# A nanobody against a Larkinella DUF4249 protein

The target is a DUF4249 family protein from Larkinella. Its site comprises several β-strands and nearby loops.

Target sequence: MKLKKYFILVFISLLGGCADRSFWVDDVSEKQTFIVKKSSPIPMIDPLVKVYVKGYLDGKALVYIPNGPGIIDDFYTIKLNKGYIKKGLSRAFTYQQFSIVYQPITAKSGHLEIDVDAP

Starting nanobody: QVQLVESGGGVVQTGDSLMLSCTVSGHTSSILASGWFRQTPRKQREFVAAILTIGGLTIYGNSVKGRFTVSRDNAKNMVYLRMNSLKPEDTAVYFCAVINQGNVRVQRAESYNYWGQGTQVTVSS

This is the structural model for those sequences.
Amino acid sequence: MKLKKYFILVFISLLGGCADRSFWVDDVSEKQTFIVKKSSPIPMIDPLVKVYVKGYLDGKALVYIPNGPGIIDDFYTIKLNKGYIKKGLSRAFTYQQFSIVYQPITAKSGHLEIDVDAP
Amino acid sequence: QVQLVESGGGVVQTGDSLMLSCTVSGHTSSILASGWFRQTPRKQREFVAAILTIGGLTIYGNSVKGRFTVSRDNAKNMVYLRMNSLKPEDTAVYFCAVINQGNVRVQRAESYNYWGQGTQVTVSS
């Protein structure tokens, strides 16, 4: 049964603040790129970016923030293994705009939600 | 407001190369990504390629990866799509589009706020 996005968002965004920051990975067999823009226009007030990933995968994948051309930096990477997923990272990242990449390795089926807190 | 005008479409043969151009004008400082989509009469609009304004990350659809190259000339406000090794299945109307609001998926047409009128590319056998 496919999960409807409204059902998940009700529990995550009780105050209505996270709806545009939740990304549903609707085909976990495909690489997907999300553009994220920080809520505050003033850099350096709160540099922490928090990324949370939950769902289920039948294989391995990565979720990462690119930090330079062609570079996947372990410091900005969440490694995902087969099975139930509930993982995150919290890192200082001062750019007002950045991307989050979902990259399958062996995953072909499943469902993921990526929640981003980038004040 | 952003205005987009595509050019460079035409009729070519299988194996040929073609370069599409997109002139971007208006409030260009708000653009977060520039991309290309294509559409045939019987199919939904297909993502082709995109380039992010900051960092220059390029993203390609699976059917064109390795054959097409997207690029941007910020000084001229131009977006380009170089298409190599063209196949009959590349025949479509090609649209240039831009994203100006964040928190969106780059590969999805609904993420793009401004669109050009499209240019026809026809690849003969």

Numbering is sequential along each chain, rather than by an antibody scheme. Every structure and binding outcome here is computed, not measured.

The binder's CDR3 pairs with a target strand: binder Asn103 and Val104 form backbone hydrogen bonds with target Ile35, as binder Val106 does with target Thr33. CDR2 rests alongside. Each round makes replacements in the best binder so far, the incumbent.

## Round 1: Gly55Leu

Gly55, in CDR2, has no steady target contact. With leucine here, the target is predicted to find the binder a tighter partner, and the variant becomes the incumbent. Leu55 lies against target Asn67 and Tyr95, while binder Leu57 gains target Pro66 and Pro69. The added hydrocarbon probably helps bury this surface.

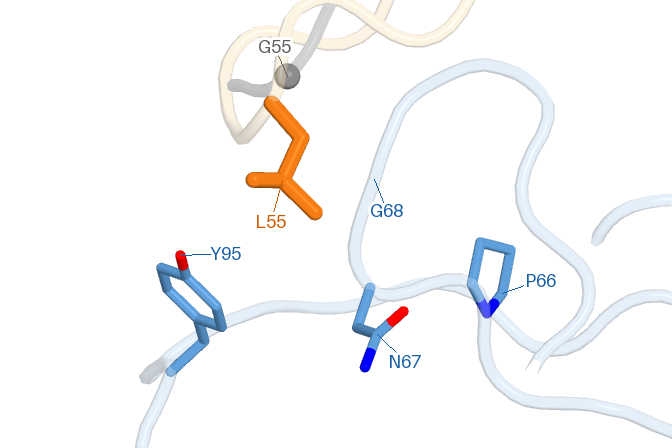
Gly55Leu, with the old residue gray, the new one orange, and target Pro66, Asn67, Gly68 and Tyr95 blue. Each close-up shows one of several predicted models, with close polar atoms joined by dashes; the text counts only contacts that most of the models share.

## Round 2: Gly102Arg

Gly102, in CDR3, only grazes target Ile35 and Lys37. According to the prediction, the variant binds far worse than the incumbent, which stays. Arg102 lies against target Lys37, and binder Asn103 loses its bond to that lysine's backbone. A charged group may be poorly suited beside an isoleucine and another positive side chain.

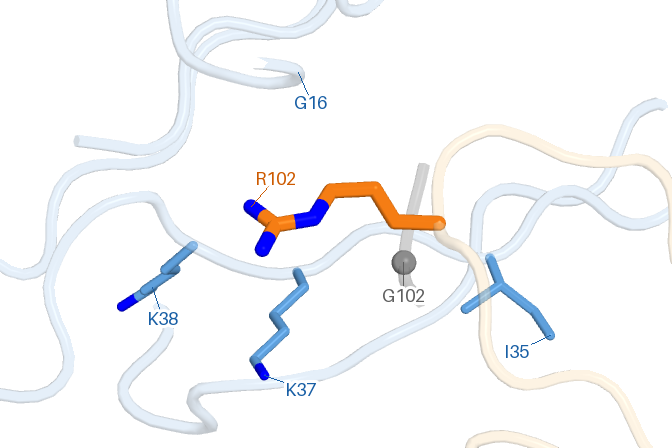
Gly102Arg beside target Ile35, Lys37 and Lys38.

## Round 3: Ile54Trp, Asn103Gln and Arg108Lys

In CDR2, Ile54 touches target Tyr95 and Gln97. In CDR3, Asn103 meets target Arg21, Ile35 and Lys37, and Arg108 forms a salt bridge with target Asp26. Predicted binding remains comparable, and the incumbent stands. Trp54 adds target Pro66, Phe93 and Phe98, and Gln103 adds target Phe23, but Lys108 loses the bridge. Gains and losses may cancel.

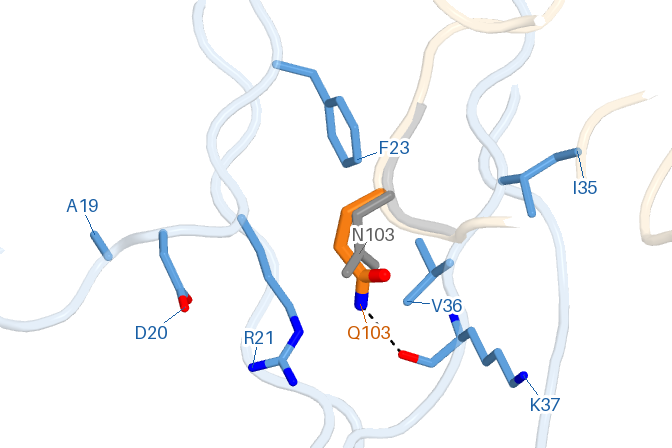
Asn103Gln with target Arg21, Phe23, Ile35 and Lys37.

## Round 4: Ile54Met, Leu55Pro and Gly102Asn

Ile54 and Leu55 together cover target Asn67, Tyr95 and Gln97; Gly102 skims the strand. With these replacements, the target is expected to find the binder a much looser partner, so none is kept. Asn102 gains target Val36 and Lys37, but Met54 and Pro55 lose nearly all contact. Weaker CDR2 packing may contribute, as may a polar residue at 102.

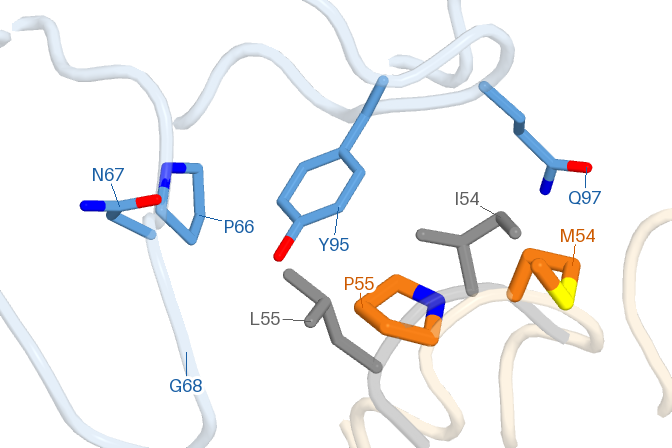
Leu55Pro and Ile54Met near target Asn67, Tyr95 and Gln97.

## Round 5: Asn103Tyr

Asn103 touches target Arg21 and bonds to the target backbone at Ile35 and Lys37. The variant is predicted to bind about as well as the incumbent, which remains. Tyr103 adds target Phe23 and Val36 but gives up the Lys37 bond, plausibly an even trade.

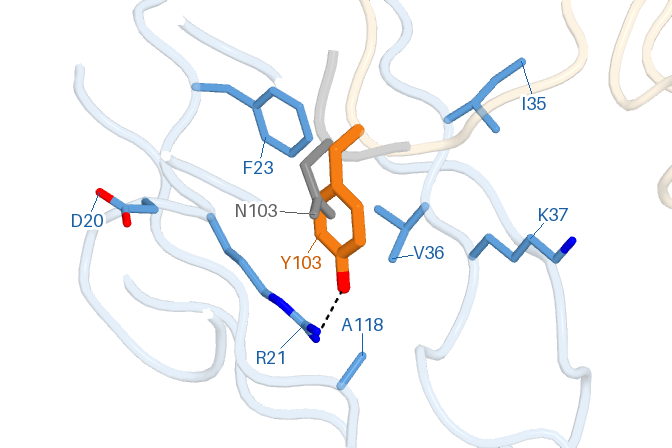
Asn103Tyr among target Arg21, Phe23, Val36 and Lys37.

## Round 6: Leu52Ile, Asn103Lys and Arg105Tyr

Leu52, in CDR2, and Asn103 both meet target Ile35. Arg105, in CDR3, engages the target through a salt bridge to Asp26, a hydrogen bond to the Trp24 backbone and packing against Phe34. Predicted binding deteriorates sharply, and the incumbent holds. No reliable bound arrangement emerges, so contacts cannot explain the loss.

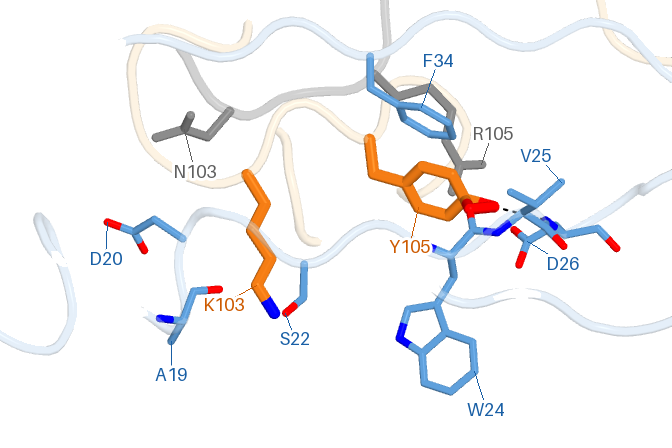
Arg105Tyr and Asn103Lys with target Trp24, Asp26 and Phe34.

## Round 7: Leu57Asp, Gly102Phe and Gln107Asn

Leu57 rests on target Pro66 and Pro69, and Gly102 hardly reaches the strand. Gln107, in CDR3, touches target Gln32 and bonds to the backbone of target Thr33. With all three replaced, the target is predicted to find a tighter partner, and this becomes the incumbent.

Phe102 covers target Ile35, Lys37 and Gln97, and Asn107 adds a bond to the backbone of target Lys31. Asp57 largely releases the prolines, which binder Leu55 takes over. Both ring burial and the extra bond could help, but their shares cannot be separated.

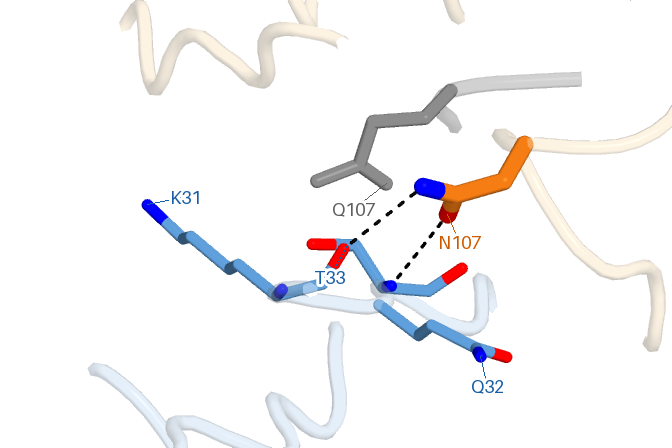
Gln107Asn alongside target Lys31, Gln32 and Thr33.

## Round 8: Asn107Asp

Asn107 bonds to the target backbone at Lys31 and Thr33. According to the prediction, the variant binds far worse than the incumbent and is dropped. Asp107 loses both bonds, probably because a carboxylate, unlike an amide, cannot donate hydrogen bonds to backbone carbonyls.

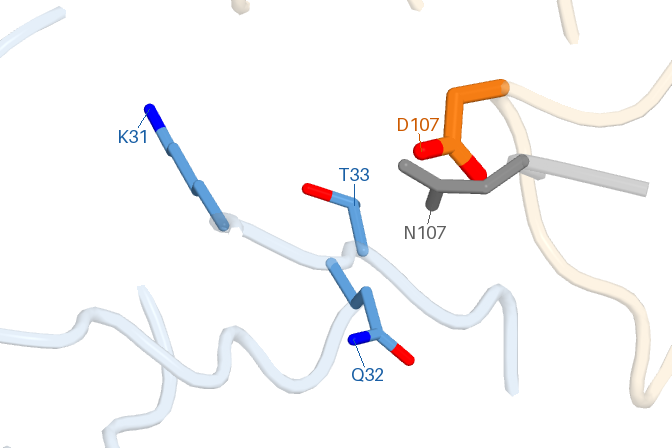
Asn107Asp facing target Lys31, Gln32 and Thr33.

## Round 9: Ile59Phe, Asn113Ser and Tyr114Ile

Ile59, in CDR2, touches target Lys31 and Thr33, while Asn113 and Tyr114, in CDR3, make no lasting contact. Modelled binding deteriorates greatly, leaving the incumbent in place. Phe59 adds target Val101, but the backbone of binder Thr58 loses its bond to target Lys31. The ring may crowd this region, or the other replacements may unsettle CDR3.

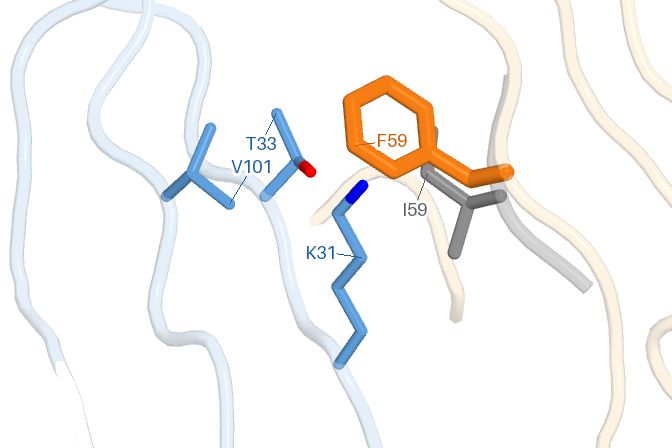
Ile59Phe with target Lys31, Thr33 and Val101.

## Round 10: Leu52Thr, Asn100Val and Asn103Tyr

Leu52 now touches target Thr33, Asn100 in CDR3 has no steady target contact, and Asn103 holds the strand beside target Arg21. The target is expected to find this variant an essentially unchanged partner, so the incumbent continues. Tyr103 packs more widely, reaching target Phe23 and Val36, whereas Thr52 only brushes target Ser99. These effects may offset each other.

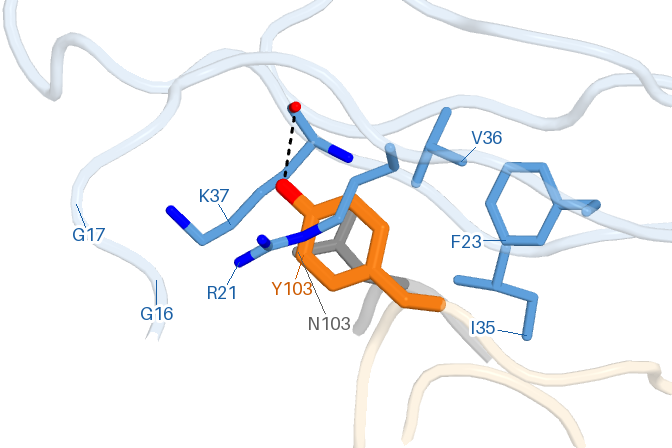
Asn103Tyr beside target Arg21, Phe23, Ile35 and Val36.

## Round 11: Phe102Trp, Val106Gly and Tyr114Trp

Phe102 and Val106 both lie against target Ile35, Val106 also pairs with target Thr33, and Tyr114 makes no steady contact. The variant is predicted to bind far worse than the incumbent and is discarded. It cannot be placed on the target with confidence. Glycine might loosen the paired strand, but the tryptophans cannot be excluded as causes.

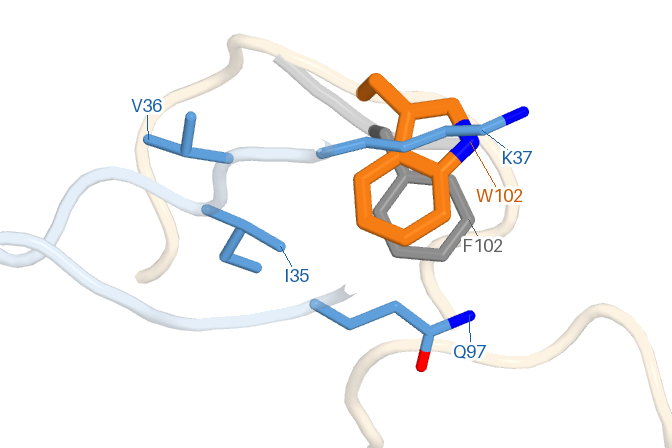
Phe102Trp with target Ile35, Val36, Lys37 and Gln97.

## Round 12: Ile54Leu, Ile59Leu and Asn100Val

Ile54 touches target Gln97, Ile59 meets target Lys31 and Thr33, and Asn100 lacks a steady target partner. Predicted binding improves, and all three replacements enter the incumbent. Leu54 shifts to target Phe98, and Leu59 adds target Gln32. Binder Asp57 gains a salt bridge with target Lys31, and framework Asn62 a hydrogen bond to target Ser29. CDR2 may sit more snugly, although no single replacement can be credited.

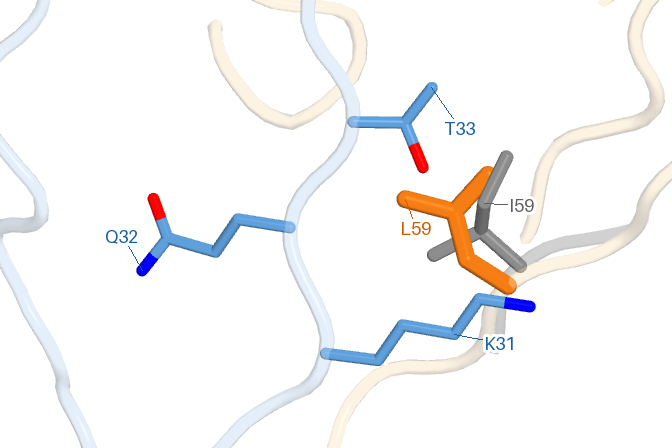
Ile59Leu against target Lys31, Gln32 and Thr33.

## Round 13: Phe102Asp, Val104Asp and Arg105Tyr

Phe102 covers target Ile35, Lys37 and Gln97, Val104 pairs with the strand, and Arg105 bridges to target Asp26. The target is predicted to find this variant a far looser partner, and the incumbent is retained. Backbone pairing survives, but Asp102 keeps only target Lys37, and Tyr105 forfeits the bridge. Lost nonpolar cover and lost charge pairing are both plausible causes.

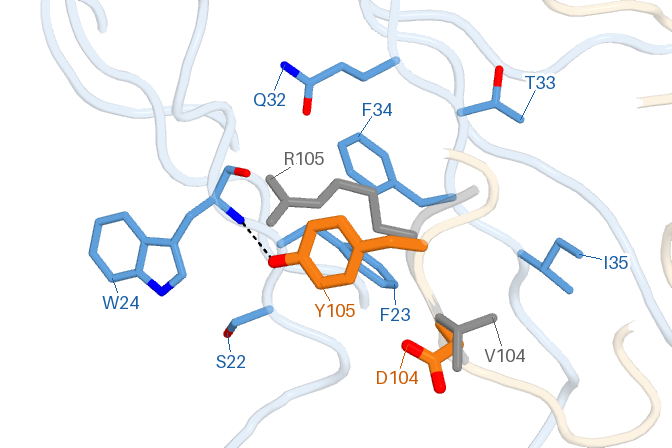
Arg105Tyr and Val104Asp near target Phe23, Trp24, Phe34 and Ile35.

## Round 14: Val106Leu

Val106 pairs with target Thr33 and rests against it and target Ile35. According to the prediction, the variant binds far worse than the incumbent, which stays. Leu106 keeps the same contacts, so these do not explain the loss. Elsewhere, binder Asp57 loses its salt bridge and binder Leu55 leaves target Pro69, suggesting that the longer side chain may displace CDR2.

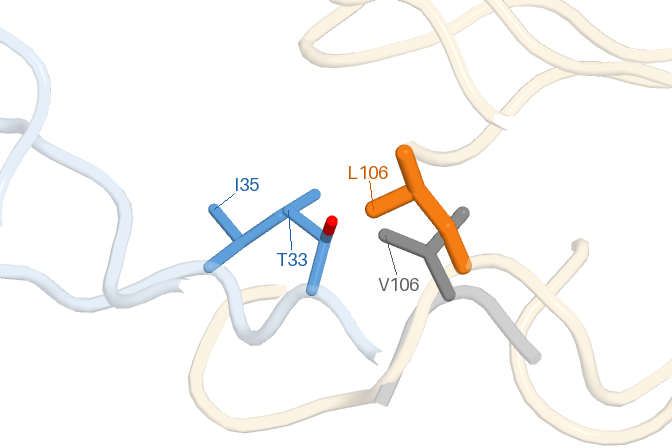
Val106Leu beside target Thr33 and Ile35.

## Round 15: Leu54Met

Leu54 lies against target Phe98. Computed binding remains comparable, and leucine is kept. Met54 also reaches target Gln97, but the two similarly sized nonpolar side chains apparently serve equally well.

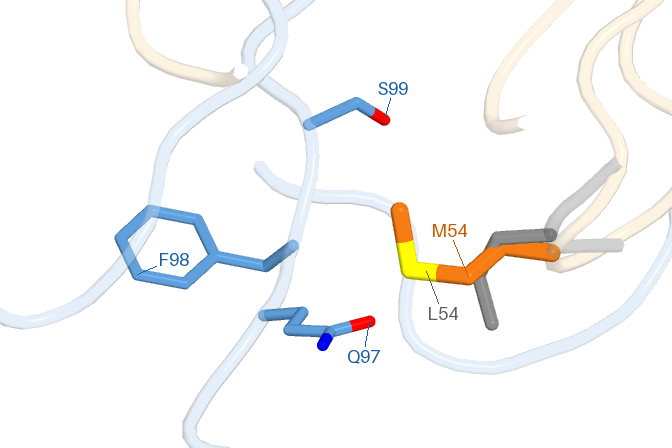
Leu54Met with target Gln97, Phe98 and Ser99.

## The resulting design

The best design is the incumbent from round 12, predicted to bind far better than the start, with a confidently modelled interface. It carries Ile54Leu, Gly55Leu, Leu57Asp, Ile59Leu, Asn100Val, Gly102Phe and Gln107Asn.

Final sequence: QVQLVESGGGVVQTGDSLMLSCTVSGHTSSILASGWFRQTPRKQREFVAAILTLLGDTLYGNSVKGRFTVSRDNAKNMVYLRMNSLKPEDTAVYFCAVIVQFNVRVNRAESYNYWGQGTQVTVSS

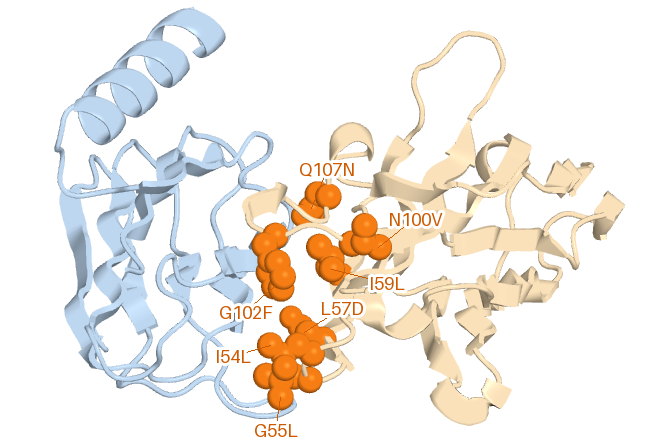
The final complex, with the target pale blue, the binder pale orange and the changed side chains as orange spheres.

## What the target wants

The predictions favor a CDR3 that pairs with the target backbone from Lys31 to Lys37. On the binder, they favor a hydrogen-bond-donating amide at 107 and compact, β-branched valine at 106. Less directly, they support phenylalanine at 102, over target Ile35, and arginine at 105, opposite target Asp26.

In CDR2 they favor leucine at 55 against the target's Pro66 to Pro69 loop. Leucines at 54 and 59 and aspartate at 57, near target Lys31, are supported only in combinations. Binder position 54 tolerates methionine and 103 tolerates tyrosine, without predicted gain.

The clearest things to avoid are arginine at 102, leucine at 106 and aspartate at 107, each of which alone greatly weakens predicted binding.